Substitutions in a minibinder against the nucleotidase CysQ

A single tryptophan lies in the site examined here on bacterial 3'(2'),5'-bisphosphate nucleotidase CysQ. It belongs to a mostly helical surface of mixed charged and aliphatic side chains, adjoined by strands and loops. Nothing here rests on measurement: structures and outcomes alike are computed.

Target sequence: MKKEEEILIIPKYLSTLEAFKIINTGALEIVNKWRAGQKNVLDKVNANGVHDVVTEVDLAIEELTSKISKEFIPGVRIFGEENFRQDFSVTTEPFYIVIDPIDGTKEFVKGSTDWSISICAVENGIPVVSSVFMPDRNEVFTAIKGEGTKLNDRLLMVNGNAPSEIAVSPRQIKDENIAKRILTSAHKPIEVPALTPKICAILRGDVSAAVYFSQKGQSASLWDYAASVLLINEFGGKITSLTGKKLPFIGSEVIYKEGWLATNDPIRHSELLLCLSGAVCI

Starting binder: MPRSLTLRELRRLFRSDSDGDEDEYMEEIFEIISELVDAYFKEARRKRSDDDDDNDDEARKLKRKRDEAYKRLKKAAKKYRKARRRRRR

Predicted structure:
Amino acid sequence: MKKEEEILIIPKYLSTLEAFKIINTGALEIVNKWRAGQKNVLDKVNANGVHDVVTEVDLAIEELTSKISKEFIPGVRIFGEENFRQDFSVTTEPFYIVIDPIDGTKEFVKGSTDWSISICAVENGIPVVSSVFMPDRNEVFTAIKGEGTKLNDRLLMVNGNAPSEIAVSPRQIKDENIAKRILTSAHKPIEVPALTPKICAILRGDVSAAVYFSQKGQSASLWDYAASVLLINEFGGKITSLTGKKLPFIGSEVIYKEGWLATNDPIRHSELLLCLSGAVCI
Amino acid sequence: MPRSLTLRELRRLFRSDSDGDEDEYMEEIFEIISELVDAYFKEARRKRSDDDDDNDDEARKLKRKRDEAYKRLKKAAKKYRKARRRRRR
């Protein structure tokens, strides 16, 4: 009898990743044309708020995502901030796509490199294909479940050194109780503003961990973390709540209000979780 | 100034090394995407300008161009997927 002659990547996941790469190309062009057409961006931010300024870009990227995804995956539903607020039923679809057109909108407007475009396919509540594109860093992080995490199509290998730095949000790094808790864990806090850029800093090797502490009036939503969960897990790291639970992918819990911890190493994760759990940013 | 990833750099990440047909179809997809983006921003500029109602014919022309570009995208994506499937055999 013939031996099994091939290792099979699921064709649907490959087609999905191809769609994500095409979406990233169109999204970059949308960003470039938006930037070329902008006058007095800072004045508009001061008058209208940063979210109002970027709404045109967000909507364009979401529309492109929907159109391209449906060409590669007929019937797929797209989930983002607007339809999430109105319809959690998308999270019960057998297969759907989550988009965050701009994570780090303040950074985007200020011209920082620490912002990203995130796309994730979720199958039966499990992330299966992810793309995180950081246009101003020339970085595209991708993963297919079971195939590891790649940066610019090259498989990432965890290096032998574990930096003592931990990525923390700008507001939280200024909190004395947070800073003390992190220093007691033998880590040095480094300011990285948004969720997905923090995860990319782990994958790139700039930090060994990233954390977000519970904070009143703040949440991480599915579109913020979906792609990052797969990227970290396929890299060989770990991401959980600060109570050690998996981040939710179904139902109303996807408006996620607990803090989270991500690391490049499951052993480091357990150690840091003991040090950091129970801390709250006031 | 922020450094942007250029379209050429991003397109290079998606190019095949082994099949000229895949590369040709991918380039066609990228050109159609450029057309879609251009049409989108032309429509947005018209809406912001509060152009008079006499521009209904131009709005229909822009929509038609966008719709035709989506049809071409569908065909090009199908060709690309077929070429990629043959390479993986």

The binder has an N-terminal loop and three helices. Each step modifies the current lead, initially the starting binder. Residues belong to the binder unless assigned to the target.

Step 1. F41H replaces a helix 2 ring lying against target I30, K33, W34 and E56, and L73K replaces a helix 3 contact with target I68. Carrying both, the binder is predicted to be greatly impaired in binding relative to the current lead. No reliable pose emerges, plausibly because two hydrophobic contacts turn polar.

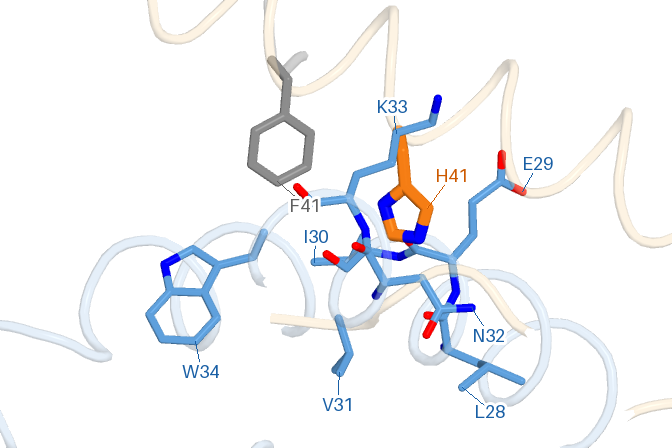
F41H overlaid on the earlier pose, with the old side chain gray, the new one orange, and target residues, including I30, K33 and W34, blue. The close-ups each come from a single predicted structure, whose polar contacts are dashed; the text counts only contacts that most of the models share.

Step 2. In helix 2, I33M alters a contact with target I22, and D38S removes an acid paired with target K33 but close to target E29. Built from the current lead, this variant is predicted to be the weaker binder. Its placement is uncertain; losing either the branched side chain or the salt bridge could be responsible.

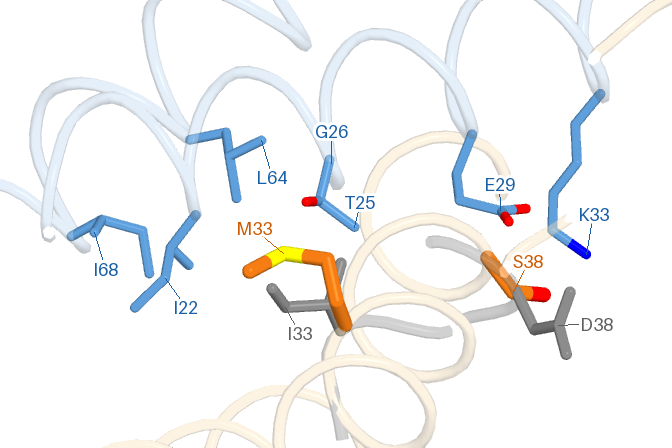
I33M and D38S with target I22, E29 and K33.

Step 3. S4A and L5V change the N-terminal loop, where S4 hydrogen-bonds to target D136 and L5 rests on target F133 and N138. L73S and R88H change helix 3 residues that meet target I68 and graze target L14, respectively. With these, the binder is expected to grip far worse. It cannot be placed confidently, and a polar residue at 73 is again a suspect.

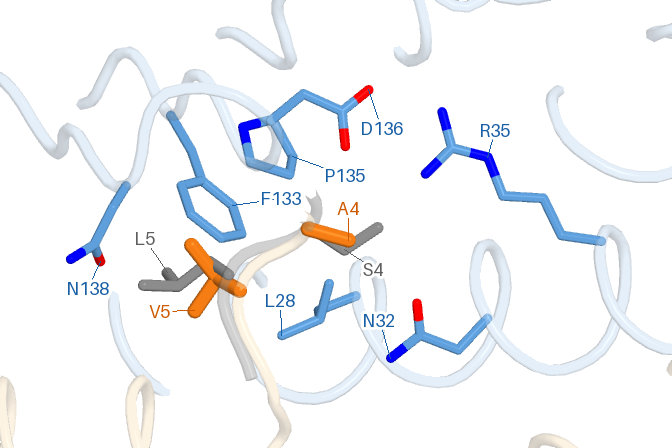
L5V and S4A with target F133, D136 and N138.

Step 4. P2H replaces a loop residue that grazes target D136, and K74N shortens a helix 3 side chain resting on target E71. Carrying them, the binder is essentially unchanged in predicted binding. H2 reaches target G111, S112, T113 and D136, and N74 hydrogen-bonds to target E71. These polar contacts may only repay the cost of displacing water. Neither substitution is kept.

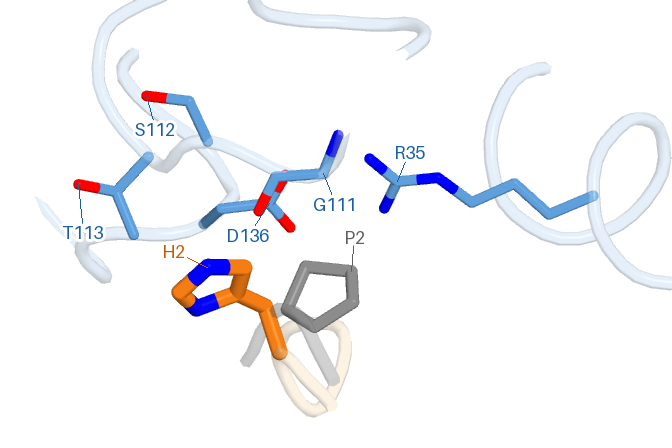
P2H with target G111, S112, T113 and D136.

Step 5. R3Y changes a loop residue in marginal contact with target P135, D136 and N138. The variant is computed to be neither stronger nor weaker than the current lead, which stays. Tyrosine also only skims that loop, suggesting that this side chain contributes little.

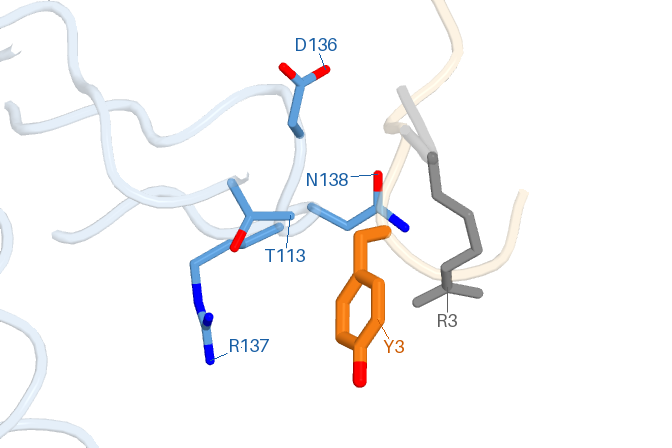
R3Y with target D136, R137 and N138, the old binder overlaid on the new pose.

Step 6. I29W and Y40L alter helix 2 contacts with target I22 and A60, while Y80K and R88Y alter helix 3 where it meets target E18 and brushes target L14. With all four, the binder is predicted to grip worse. No dependable pose is available to explain the loss.

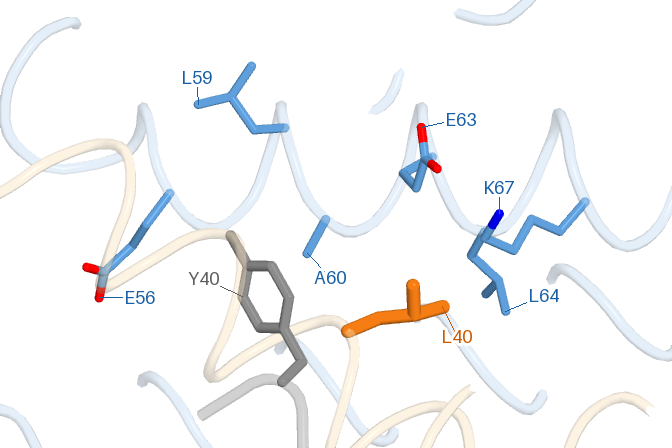
Y40L with target E56, A60 and E63.

Step 7. L5F, F14K, L73E and Y80F change, respectively, the loop contact with target F133 and N138, a helix 1 contact with target K21, and helix 3 contacts with target I68 and E18. Carrying them, the binder is severely impaired in modelled binding. Its position is unresolved; charges replacing hydrophobic side chains at 14 and 73 are plausible causes.

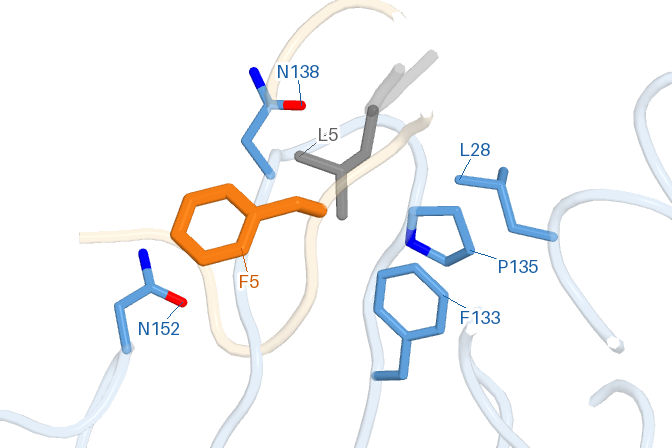
L5F overlaid on the earlier pose, with target F133, P135 and N138.

Step 8. L5F alone replaces the leucine on target F133 and N138. The variant is predicted to be the stronger binder and becomes the current lead. F5 keeps those contacts and extends to target E139 and V140, while R11 gains a salt bridge to target E29. The larger ring probably covers the strand surface more fully, and the loss in step 7 likely came from its companions.

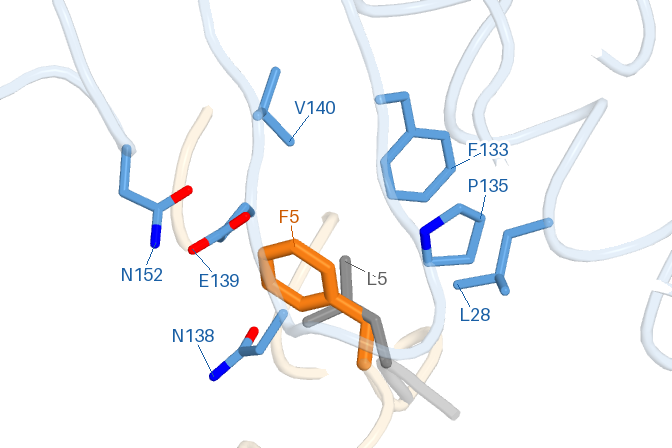
L5F with target F133, N138, E139 and V140.

Step 9. D38Y replaces the partner of target K33, and A77F enlarges a helix 3 residue facing target F72. With both, the binder is expected to grip worse. Y38 finds no lasting contact, while F77 touches target I22, I68, E71 and F72. The lost salt bridge may outweigh this added packing, or the ring may displace I29, which leaves target I22.

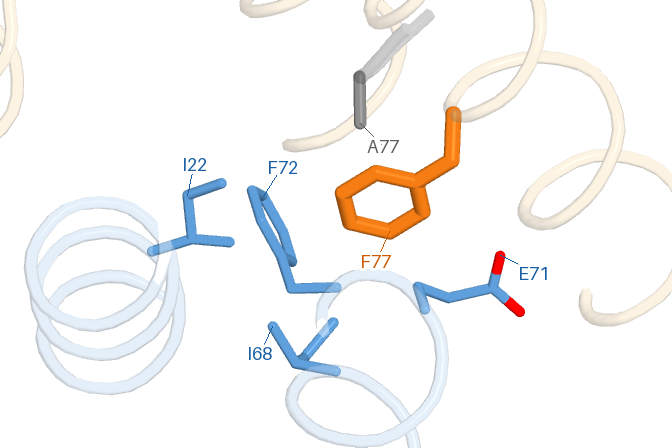
A77F with target I22, I68, E71 and F72.

Step 10. E9A trims a helix 1 residue that scarcely reaches target N138, and A77E replaces the alanine on target F72. Carrying these, the binder is greatly impaired in predicted binding. No trustworthy pose results. A carboxylate between target F72 and the acidic target E71 is the likelier cause.

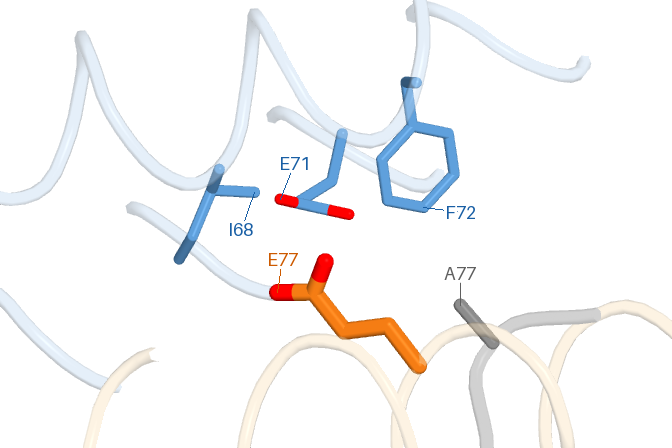
A77E with target I68, E71 and F72.

Step 11. F14W changes the ring on target K21 and T25, and F41E the ring on target I30, K33 and W34. The variant is computed to be by far the weaker binder. It has no settled placement. Charge against this largely hydrophobic patch probably hurts at 41, though the bulk of W14 may contribute.

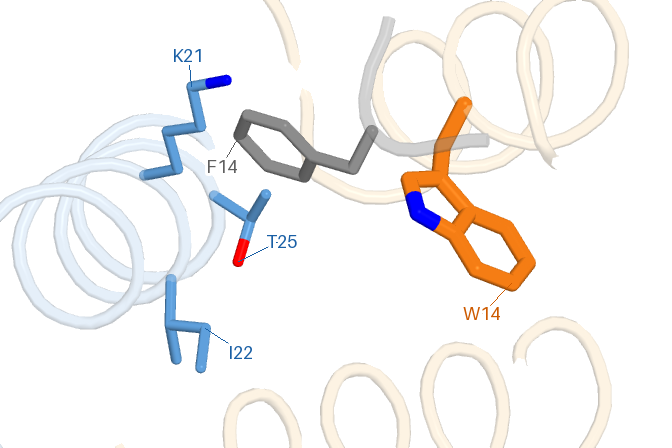
F14W overlaid on the earlier pose, with target K21, I22 and T25.

Step 12. F14P replaces the same helix 1 ring, and Y70F removes the hydroxyl from a helix 3 residue on target K67. With them, the binder is predicted to grip worse. F70 keeps its contact, but P14 touches target D153 instead of target K21 and T25, and R11 loses its salt bridge. Proline, lacking a backbone NH, may distort helix 1.

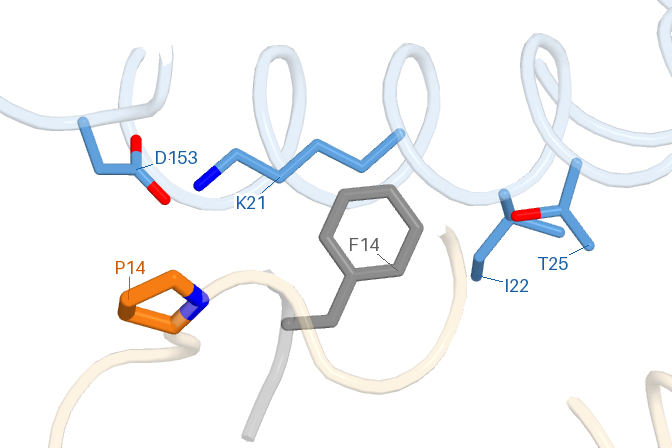
F14P with target K21, T25 and D153.

Step 13. L10E replaces a helix 1 leucine set among target N24, T25, L28 and F133. D38N, F41M and K74L alter contacts with target K33, the patch around target W34, and target E71. Carrying all four, the binder is severely impaired in computed binding. Its pose is uncertain; burying an acid at 10 is one likely cost.

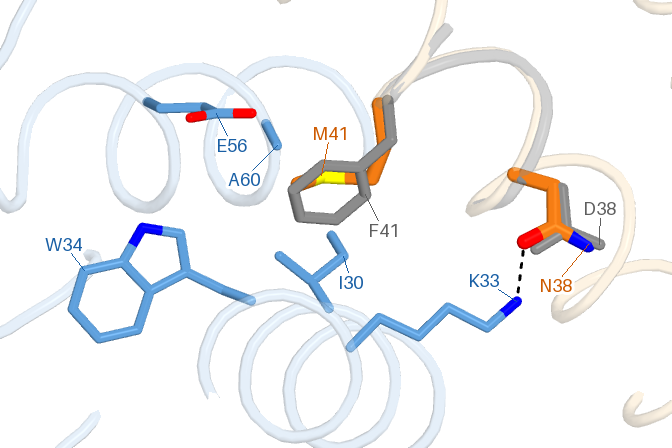
F41M and D38N with target I30, K33 and W34.

Step 14. In helix 2, V37I enlarges a residue on target G26, E29, I30 and K33, and A44Q lengthens one with no stable contact. The variant is predicted to be the stronger binder and becomes the current lead. I37 lies on target G26, E29 and I30, and Q44 reaches target E56. Either filling the space over the glycine or extending the interface could explain the gain.

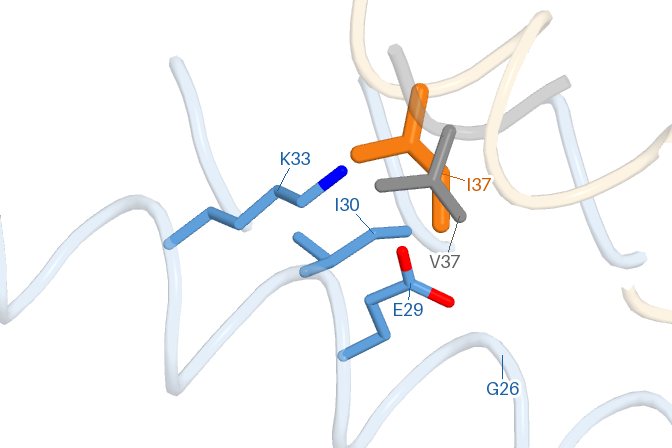
V37I with target G26, E29, I30 and K33.

Step 15. F14I, M26K and F30Y change helix 1 and 2 residues that together cover target K21, I22 and T25, while F41Y adds a hydroxyl to the ring beside target I30 and W34. With these, the binder is expected to grip far worse. No convincing pose is found. Polar groups at three hydrophobic contacts may be costly, but none is tested alone.

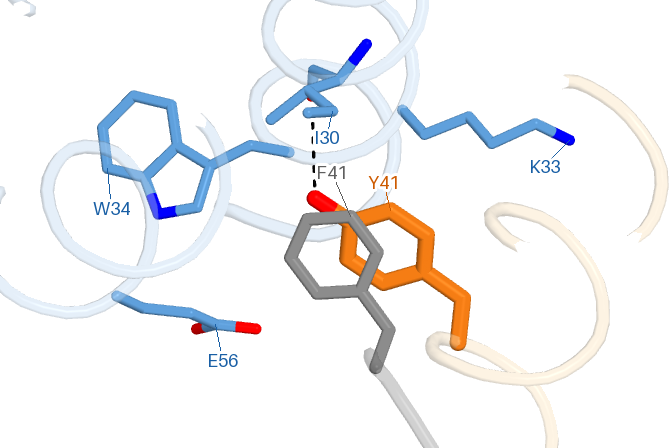
F41Y with target I30, K33, W34 and E56.

Step 16. Y40I replaces a tyrosine that touches target A60 and hydrogen-bonds to the backbone of target E56. S49A and D53G in a loop, and R66Y in helix 3, change residues without steady contacts. Carrying them, the binder is improved in predicted binding and becomes the current lead. I40 meets target A60 and E63, while Y66 hydrogen-bonds to target E63 and lies along target K67. These two seem the likeliest contributors, since A49 and G53 remain uninvolved at the interface.

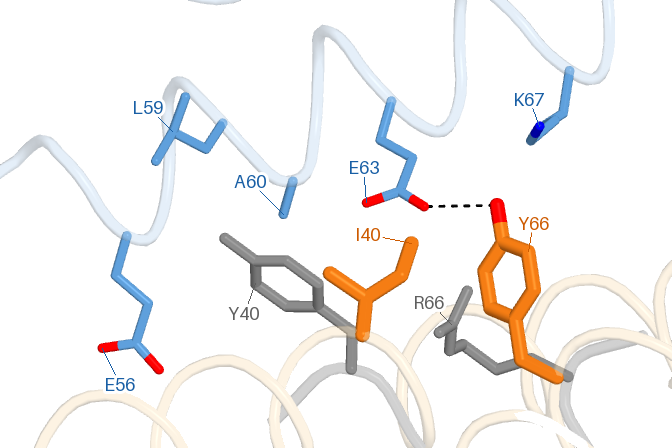
Y40I and R66Y with target A60, E63 and K67.

Step 17. F14V shrinks the residue now on target K21 and I22, and A39L changes a helix 2 position with no persistent contact. The variant is computed to be the stronger binder, and both substitutions are kept. V14 retains only target K21, L39 finds no partner, and R11 again pairs with target E29. The substituted residues' own contacts do not explain the gain.

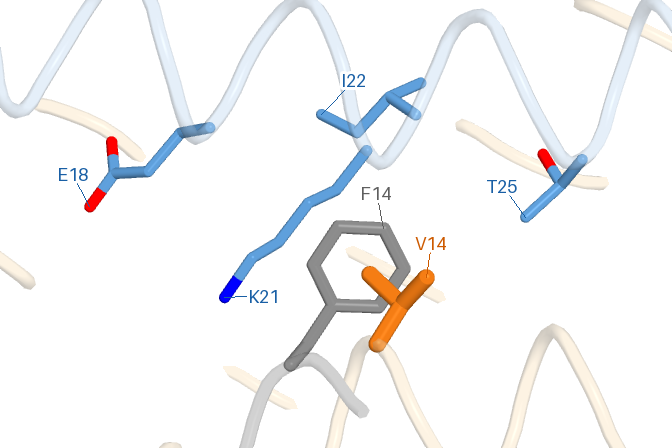
F14V with target E18, K21, I22 and T25.

The best design is that of step 17, predicted to bind far better than the start. It carries L5F, F14V, V37I, A39L, Y40I, A44Q, S49A, D53G and R66Y.

Final binder: MPRSFTLRELRRLVRSDSDGDEDEYMEEIFEIISELIDLIFKEQRRKRADDDGDNDDEARKLKRKYDEAYKRLKKAAKKYRKARRRRRR

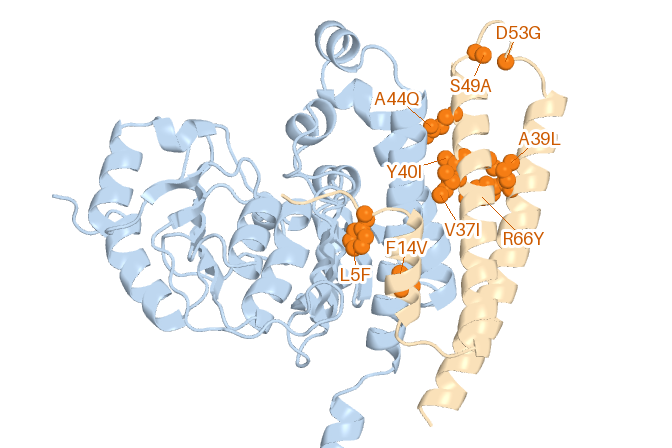
The final complex, with the target pale blue, the binder pale orange, and side chains that differ from the start as orange spheres.

The predictions favor a hydrophobic interface edged with polar partners. Phenylalanine at 5, over target F133 and V140, is the only gain isolated to one substitution. L7, L10 and F30 cover the target helix around T25, a branched aliphatic residue at 37 sits over target G26, and F41 rests on target I30. Position 14 accepts valine and need not be aromatic. Q44, I40 and Y66, each introduced alongside other changes, engage the target helix from E56 to K67. R11, D38, R48 and R84 supply opposite charges for target E29, K33, E56 and E18, respectively.

The predictions disfavor polar or charged residues at 73, acids at 10 or 77, proline at 14, a bulky ring at 77, and the tested replacements of F41 and D38, although all these cautions come from combined substitutions. Added contacts alone, as at positions 2 and 77, do not ensure better predicted binding.